Interviewer: The target is the HicB-like antitoxin of toxin-antitoxin system domain-containing protein from Candidatus Nomurabacteria.

Target sequence: MSKKHSKINQIFTVVFRGEPEGGFTVYAPELPGCISYGKTLKKAQSMIREAIAGYLEVYESQGKKSISTPDSFISTIDISRKEYA

Starting binder: QSLADRLLEEFIEAIENGDYERAARLLEENFDEIEKAYREHREDKKVSRAFARFGAAIGEDDGELREIYRRFFRAQ

Computed backbone of the complex, before any changes:
Amino acid sequence: MSKKHSKINQIFTVVFRGEPEGGFTVYAPELPGCISYGKTLKKAQSMIREAIAGYLEVYESQGKKSISTPDSFISTIDISRKEYA
Amino acid sequence: QSLADRLLEEFIEAIENGDYERAARLLEENFDEIEKAYREHREDKKVSRAFARFGAAIGEDDGELREIYRRFFRAQ
Repeated sequence: MSKKHSKINQIFTVVFRGEPEGGFTVYAPELPGCISYGKTLKKAQSMIREAIAGYLEVYESQGKKSISTPDSFISTIDISRKEYA
Repeated sequence: QSLADRLLEEFIEAIENGDYERAARLLEENFDEIEKAYREHREDKKVSRAFARFGAAIGEDDGELREIYRRFFRAQ
């Protein structure tokens, strides 16, 4: 009954990159080296979920209790051509 | 079974047994073959999970092995 005993959801950022040959590479920037691939977005999501689970199992087995992440966020920057052209 | 597939299976087995030093030696000594097998099987959850577990095991340790690992995924 492991689901009943989990009190804290862990949320990780994942980044998808479409490949020229098709499909998606997906990685979790907060988990260095955690990367997967799927021919569809749905498959890639399934793949990275499995990879994150495996990553965390080993990370925690090494006596590390939480991922230490710096304050980080995703944003956008609007650059006009006047600033570089 | 190809040599590439056998080496990948040995890598995965090492990871599953927690023998990360053996996994690292396999990757160092057989980089091209393991990369070839990984690319052919990169939609296999067992493969993806094993590499993620290996990534966690070497952690933030800077060194020759971590650079080999980075090169492996940059080539993907």

Designer: All structures and binding effects here are computed, with no experimental measurements behind them.

Interviewer: The opening round mutates the binder with p.Arg42Gly/p.Ala56Tyr/p.Phe73Tyr. Loop residue Arg42 pairs with target Glu21 and rests on Tyr37, Ala56 in helix 3 meets target Tyr55 and Val58, and Phe73 in helix 4 touches target Ile35. Is the variant predicted to bind less well?

Designer: Yes, far less well, with no reliable placement on the target. Losing arginine's contacts or crowding position 56 could be responsible, but the effects are entangled. The start remains the working design.

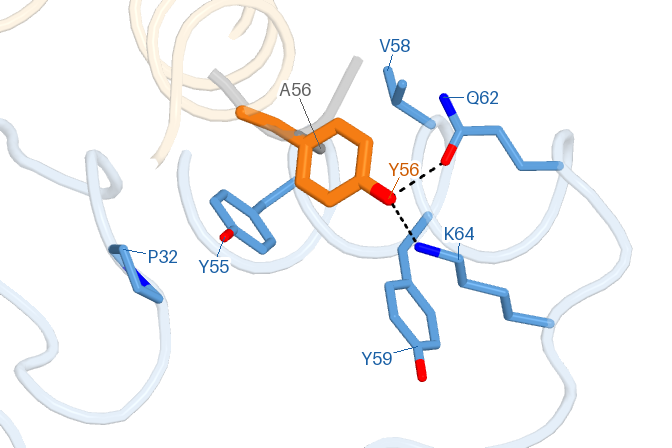
Mutation p.Ala56Tyr (old side chain gray, new orange) near target Tyr55, Val58 and Tyr59 (blue). Only one of the repeated predictions is pictured each time, with dashes for its possible hydrogen bonds; a bond that most other predictions lack is treated as absent in the text.

Interviewer: Take p.Phe73Tyr alone, at that contact with target Ile35. Does the binder attach better in the prediction?

Designer: Yes, better, and this becomes the working design. Tyr73 keeps target Ile35 and reaches Gly33. Binder Tyr69 gains packing and a backbone hydrogen bond at target Pro32, while binder Gln76 gains a backbone hydrogen bond with target Arg17. The hydroxyl-bearing ring probably seats helix 4 more snugly.

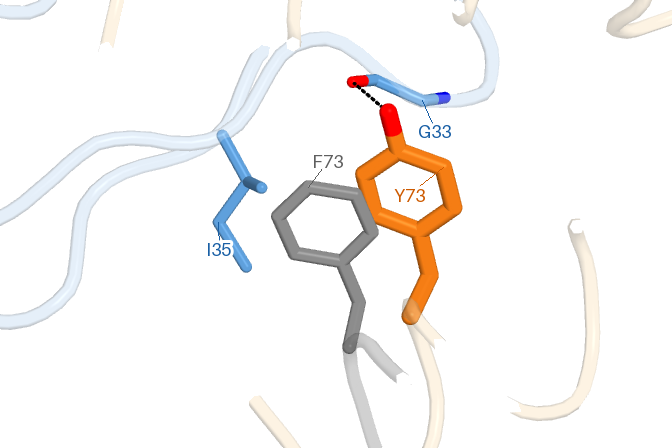
Mutation p.Phe73Tyr beside target Gly33 and Ile35.

Interviewer: Consider p.Ser48Gln/p.Ala57Arg/p.Glu64Asp. In helix 3, Ser48 hydrogen-bonds to target Ser36 and Ala57 grazes target Val58 and Gln62; Glu64 in helix 4 has no lasting partner. Should this enhance or reduce affinity?

Designer: A large reduction is expected, and no convincing complex emerges. Longer side chains at 48 or 57 may not fit, though neither is isolated.

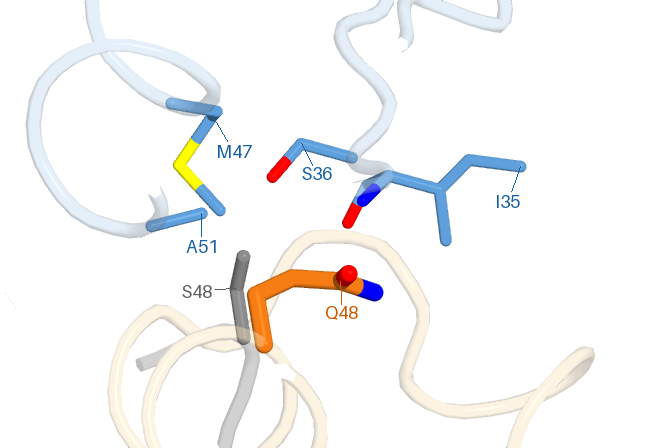
Mutation p.Ser48Gln near target Ile35, Ser36, Met47 and Ala51.

Interviewer: In p.Arg49Ala/p.Ala52Ser/p.Tyr73Phe, helix 3 changes at Arg49, which salt-bridges target Glu50 and touches Gly54, and at Ala52, which rests on target Ala51. Tyr73 covers target Gly33 and Ile35. How does predicted binding compare with the working design?

Designer: It is much worse. Ala49 loses contact, Phe73 keeps only target Ile35, and binder Glu43 and Tyr69 lose hydrogen bonds. Ser52 adds one to the backbone of target Ala51, which apparently cannot offset the combined losses.

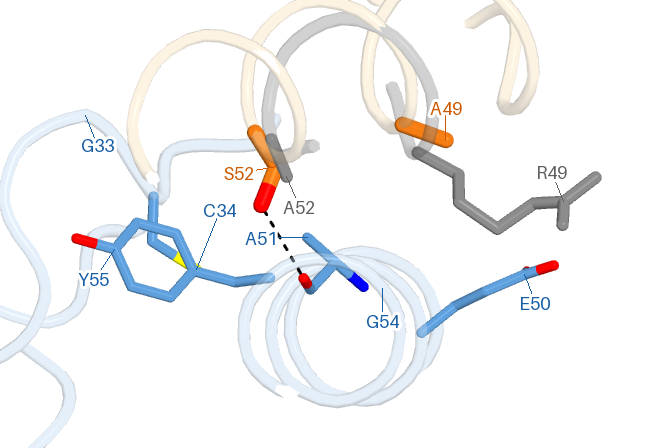
Mutations p.Ala52Ser/p.Arg49Ala near target Glu50, Ala51 and Gly54.

Interviewer: With p.Tyr38Phe/p.Arg53Ser/p.Ala56Ile, Tyr38 in helix 2 starts out brushing target Ile35. Arg53 in helix 3 lies over target Gly54 and Val58 and pairs with Glu57. Ala56 meets target Tyr55 and Val58, with a backbone hydrogen bond to Lys64. Is weaker binding predicted?

Designer: Yes, far weaker, with no dependable binding position. Serine cannot form the salt bridge and isoleucine adds branched bulk; either might contribute.

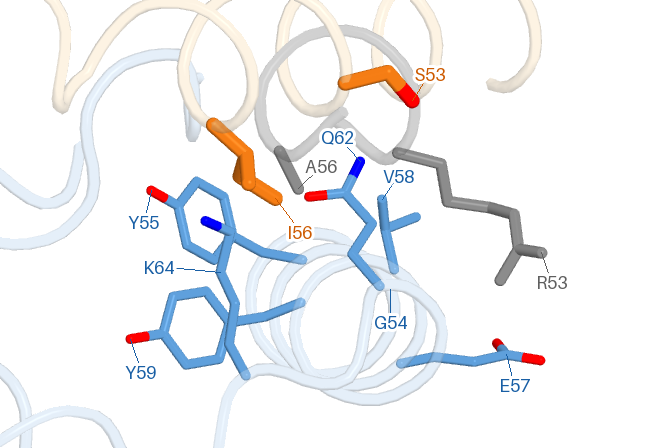
Mutations p.Ala56Ile/p.Arg53Ser near target Tyr55, Glu57 and Val58.

Interviewer: And p.Ala52Thr, where the alanine sits against target Ala51? Does modelled attachment improve?

Designer: No, it falls sharply. Thr52 reaches target Cys34 and Tyr55 as well, and binder Arg39 and Lys45 gain salt bridges. But Lys45 loses target Ser46, and binder Arg49 stops packing on target Glu50. The branched side chain probably nudges helix 3 out of place.

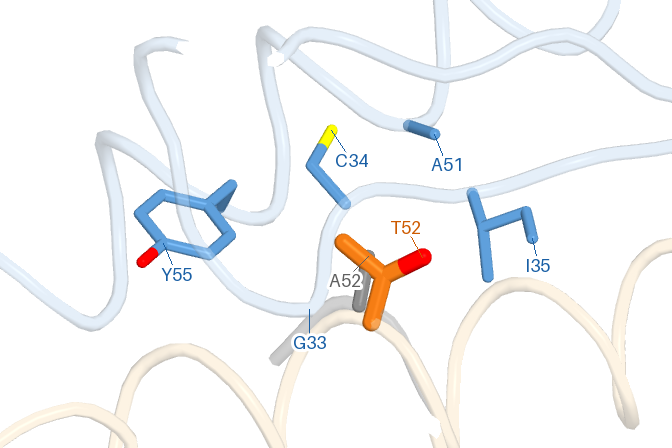
Mutation p.Ala52Thr among target Cys34, Ala51 and Tyr55.

Interviewer: Next is p.Glu43Lys/p.Lys45His/p.Arg53Ile. Loop residue Glu43 lies along target Tyr37, Gly38, Lys39 and Lys43, hydrogen-bonding to the Lys39 backbone. Lys45 in helix 3 hydrogen-bonds to target Ser46 and touches Met47 and Glu50; Arg53 pairs with target Glu57. Is this expected to enhance or reduce affinity?

Designer: To reduce it greatly, leaving the binding position uncertain. It puts positive charge beside target lysines and removes it near target glutamates, a plausible collective explanation.

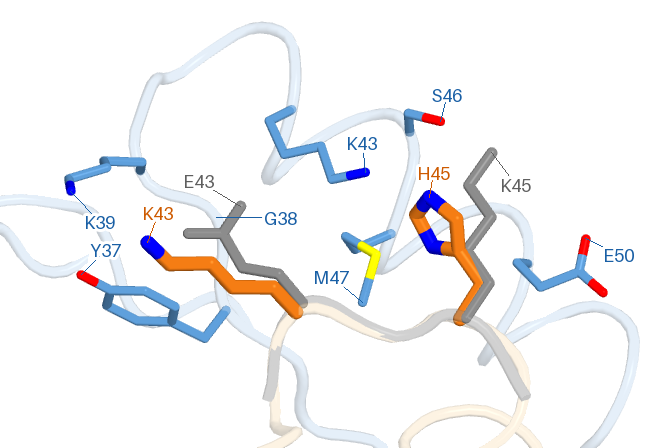
Mutations p.Glu43Lys/p.Lys45His, overlaid on the earlier design's pose, near target Lys39, Lys43, Ser46 and Glu50.

Interviewer: What about p.Gln1Pro/p.Ser48Ala/p.Gly55Ala? Terminal Gln1 has no stable target contact, Ser48 bonds to target Ser36, and Gly55 in helix 3 skims target Pro32 and Tyr55. How does computed binding compare?

Designer: It is better, so all three enter the working design. Pro1 stays clear, Ala48 lightly touches target Met47 and Ala51, and Ala55 nestles against target Gly33 and Tyr55. Binder Arg49 adds target Ala53, although binder Tyr69 loses target Pro32. Alanine may steady the helix and fill a little space, but no single mutation can take the credit.

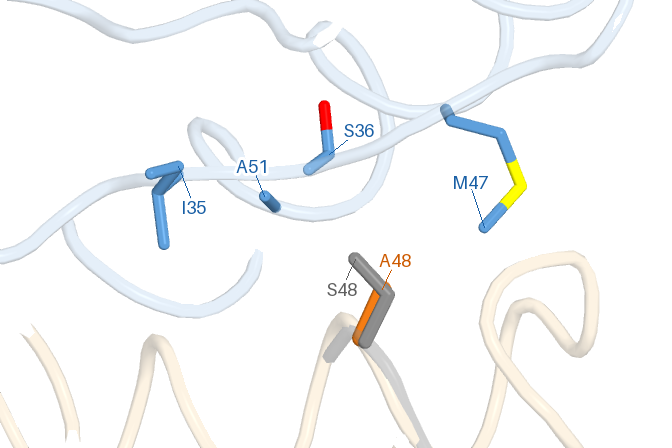
Mutation p.Ser48Ala near target Ser36, Met47 and Ala51.

Interviewer: Then p.Glu43Thr/p.Lys45His/p.Ala55Met changes the residues hydrogen-bonded to target Lys39 and Ser46, plus the alanine against target Gly33 and Tyr55. Is it predicted to bind less well?

Designer: Yes, by a wide margin. Both hydrogen bonds disappear. On the target, Thr43 retains only Tyr37, His45 keeps Met47 and Glu50, and Met55 keeps only Gly33. Those losses probably outweigh new packing by binder Tyr20 and Tyr69.

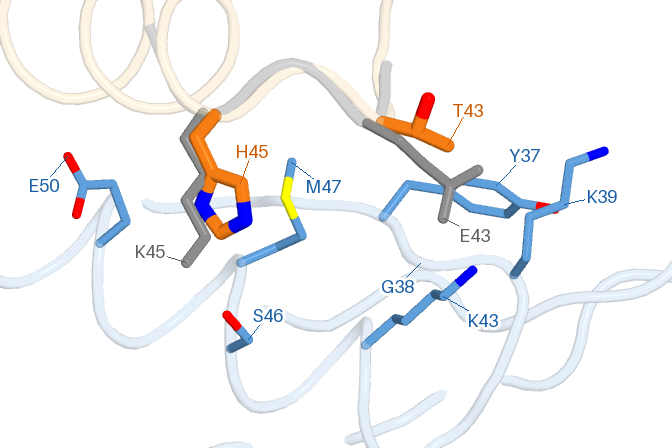
Mutations p.Glu43Thr/p.Lys45His near target Tyr37, Lys39, Ser46 and Glu50.

Interviewer: Loop residue Arg42 now just leans on target Tyr37. Does p.Arg42His give better predicted attachment?

Designer: No, it attaches less well. His42 still touches Tyr37, so the contacts don't explain it. Arginine's charge may matter, with target Glu21 nearby.

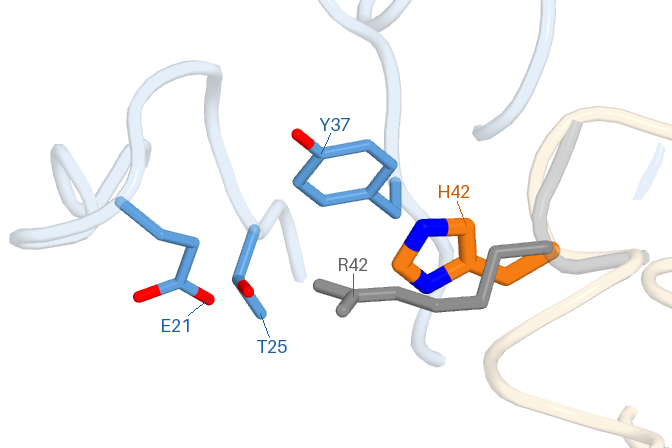
Mutation p.Arg42His near target Glu21, Thr25 and Tyr37.

Interviewer: Arg49 lies across target Glu50, Ala53 and Gly54, forming salt bridges with Glu50 and Glu57. Should p.Arg49Met enhance or reduce affinity?

Designer: A reduction is expected. Met49 still packs against target Glu50 and Gly54, and binder Ala56 gains target Tyr59, but both salt bridges vanish. This acidic patch seems to need charge as well as length.

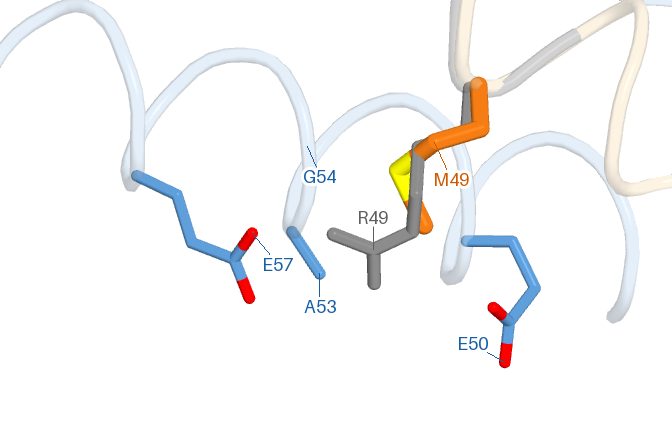
Mutation p.Arg49Met near target Glu50, Ala53, Gly54 and Glu57.

Interviewer: Ala48 makes only glancing contact with target Met47 and Ala51. Following p.Ala48Tyr, how does predicted binding compare?

Designer: It is far worse. Tyr48 presses against target Ser36, Tyr37 and Met47. Binder Glu43 gains a salt bridge to target Lys39 but loses its backbone hydrogen bond there and its packing on Tyr37 and Gly38. The ring probably displaces the neighboring loop.

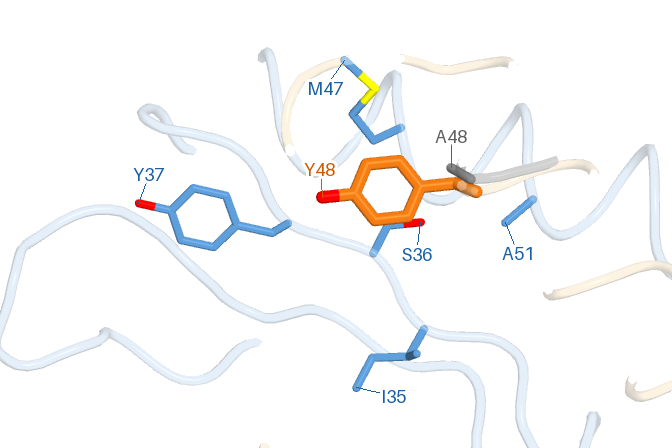
Mutation p.Ala48Tyr among target Ser36, Tyr37 and Met47.

Interviewer: Ala56 faces target Tyr55 and Val58. Does p.Ala56Leu bind less well in the prediction?

Designer: Yes, much less well. Leu56 adds target Tyr59, but binder Arg53 loses its bridge to target Glu57, and binder Ala55 leaves target Tyr55. Although the patch is hydrophobic, leucine seems to prop the helix away.

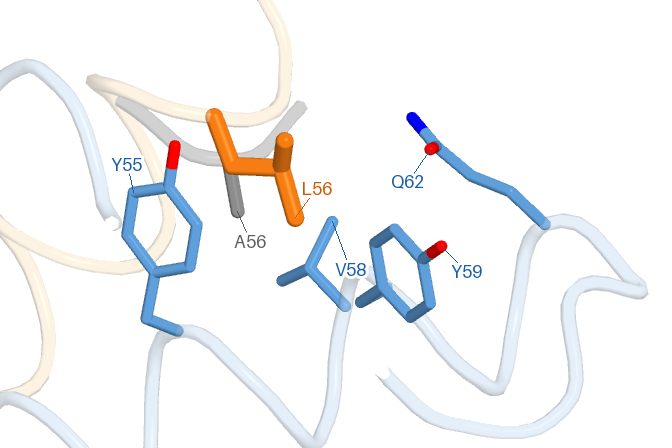
Mutation p.Ala56Leu against target Tyr55, Val58 and Tyr59.

Interviewer: Take p.Arg42Phe/p.Ala52Leu/p.Arg53His, at the contacts with target Tyr37, Ala51 and the Gly54, Glu57 and Val58 patch, respectively. Is attachment predicted to improve?

Designer: No, it worsens greatly, and no trustworthy arrangement appears. Bulk at 52 fits the earlier threonine result as a cause, but two arginines are also gone.

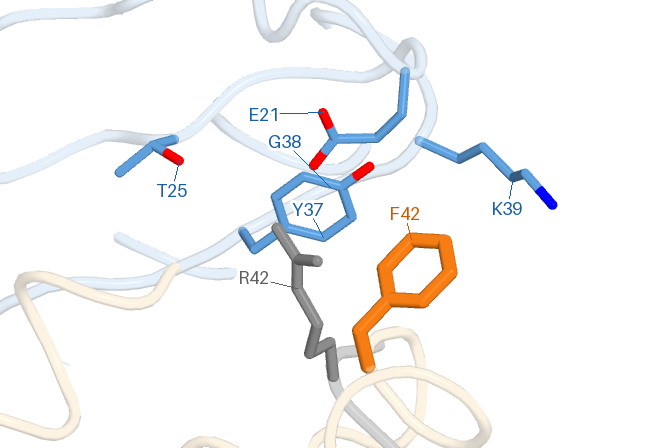
Mutation p.Arg42Phe near target Glu21, Tyr37 and Lys39.

Interviewer: And p.Arg42Phe by itself, beside target Tyr37? Is it expected to enhance or reduce affinity?

Designer: To reduce it substantially. Phe42 keeps Tyr37, while binder Gln76 loses its hydrogen bond with target Arg17. That hardly explains the size of the drop, though as with histidine, a ring seems a poor substitute for a flexible, charged chain.

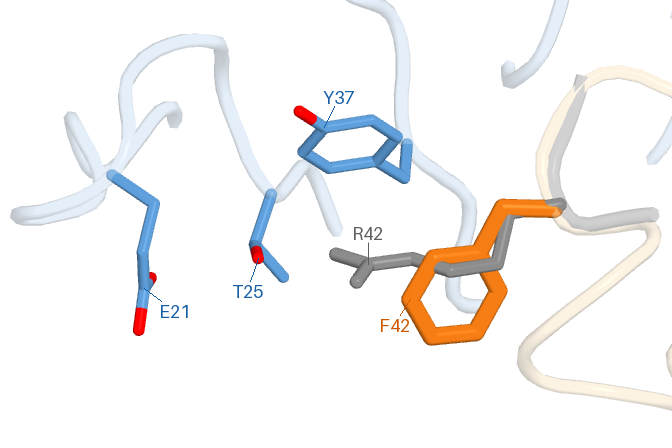
Mutation p.Arg42Phe beside target Glu21, Thr25 and Tyr37.

Interviewer: How does computed binding compare after p.Ala56Val, again facing target Tyr55 and Val58?

Designer: It is worse, though less severely than with leucine. Val56 reaches target Tyr59, and binder Ala55 again loses target Tyr55. Even modest extra bulk appears to spoil the fit.

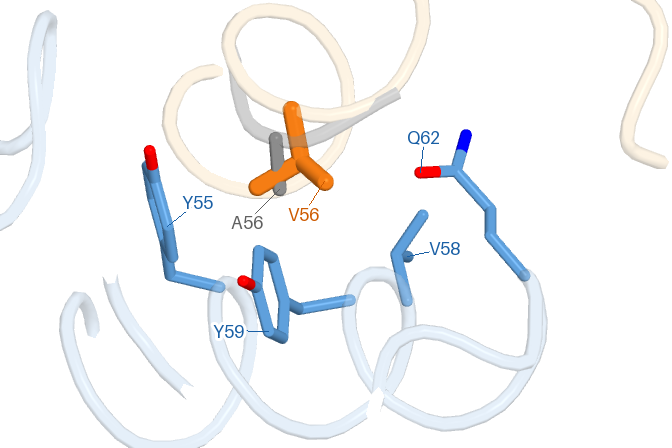
Mutation p.Ala56Val against target Tyr55, Val58 and Tyr59.

Interviewer: For p.Arg53Thr/p.Tyr69Ser/p.Gln76Asn, Arg53 pairs with target Glu57, Tyr69 in helix 4 covers target Gly33 and hydrogen-bonds to its backbone, and terminal Gln76 has a backbone hydrogen bond with target Arg17. Is weaker binding predicted?

Designer: Yes, weaker. Thr53 keeps only target Val58, Ser69 loses contact, and Asn76 merely brushes target Arg17 and Ile35. All three polar links go, and they may share the blame.

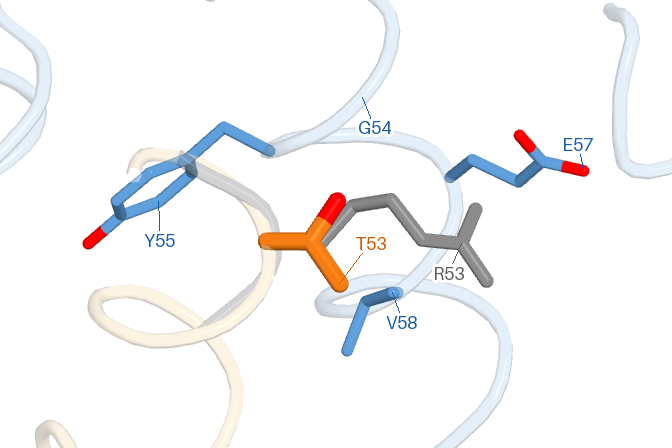
Mutation p.Arg53Thr near target Gly54, Glu57 and Val58.

Interviewer: Does p.Ala52Lys, at the contact with target Ala51, attach better in the prediction?

Designer: No, far less well, and it finds no credible position on the target. A long, charged chain probably has no room where even threonine disturbs the fit.

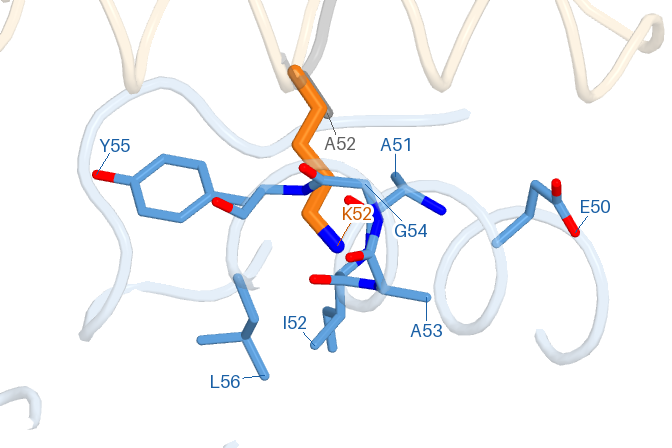
Mutation p.Ala52Lys, overlaid on the earlier design's pose, near target Ala51, Gly54 and Tyr55.

Interviewer: Which design comes out best overall?

Designer: The one carrying p.Gln1Pro/p.Ser48Ala/p.Gly55Ala/p.Phe73Tyr. It is predicted to bind far better than the start, with a confidently modelled interface.

Its sequence is: PSLADRLLEEFIEAIENGDYERAARLLEENFDEIEKAYREHREDKKVARAFARFAAAIGEDDGELREIYRRFYRAQ

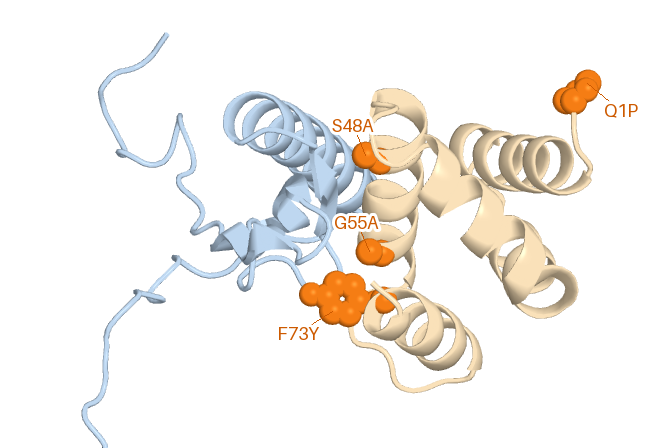
The whole final complex, target pale blue and binder pale orange, with side chains that differ from the start as orange spheres.

Interviewer: What does this target want from a binder?

Designer: The predictions favor a close-fitting helix 3 with alanines at 48, 52, 55 and 56, facing target Gly33, Met47, Ala51, Tyr55 and Val58. Around them, they favor long, positive side chains: Arg49 and Arg53 for target Glu50 and Glu57, Lys45 by target Ser46, and Arg42 on target Tyr37. Binder Glu43 holds the target's Lys39 backbone, while binder Tyr69 and Tyr73 cover target Gly33 and Ile35. The support for positions 43, 45, 53, 55 and 69 comes only from combined mutations.

They argue against rings at 42, losing the charge at 49, and adding bulk at 48, 52 or 56, where larger side chains can gain contacts yet lower predicted binding.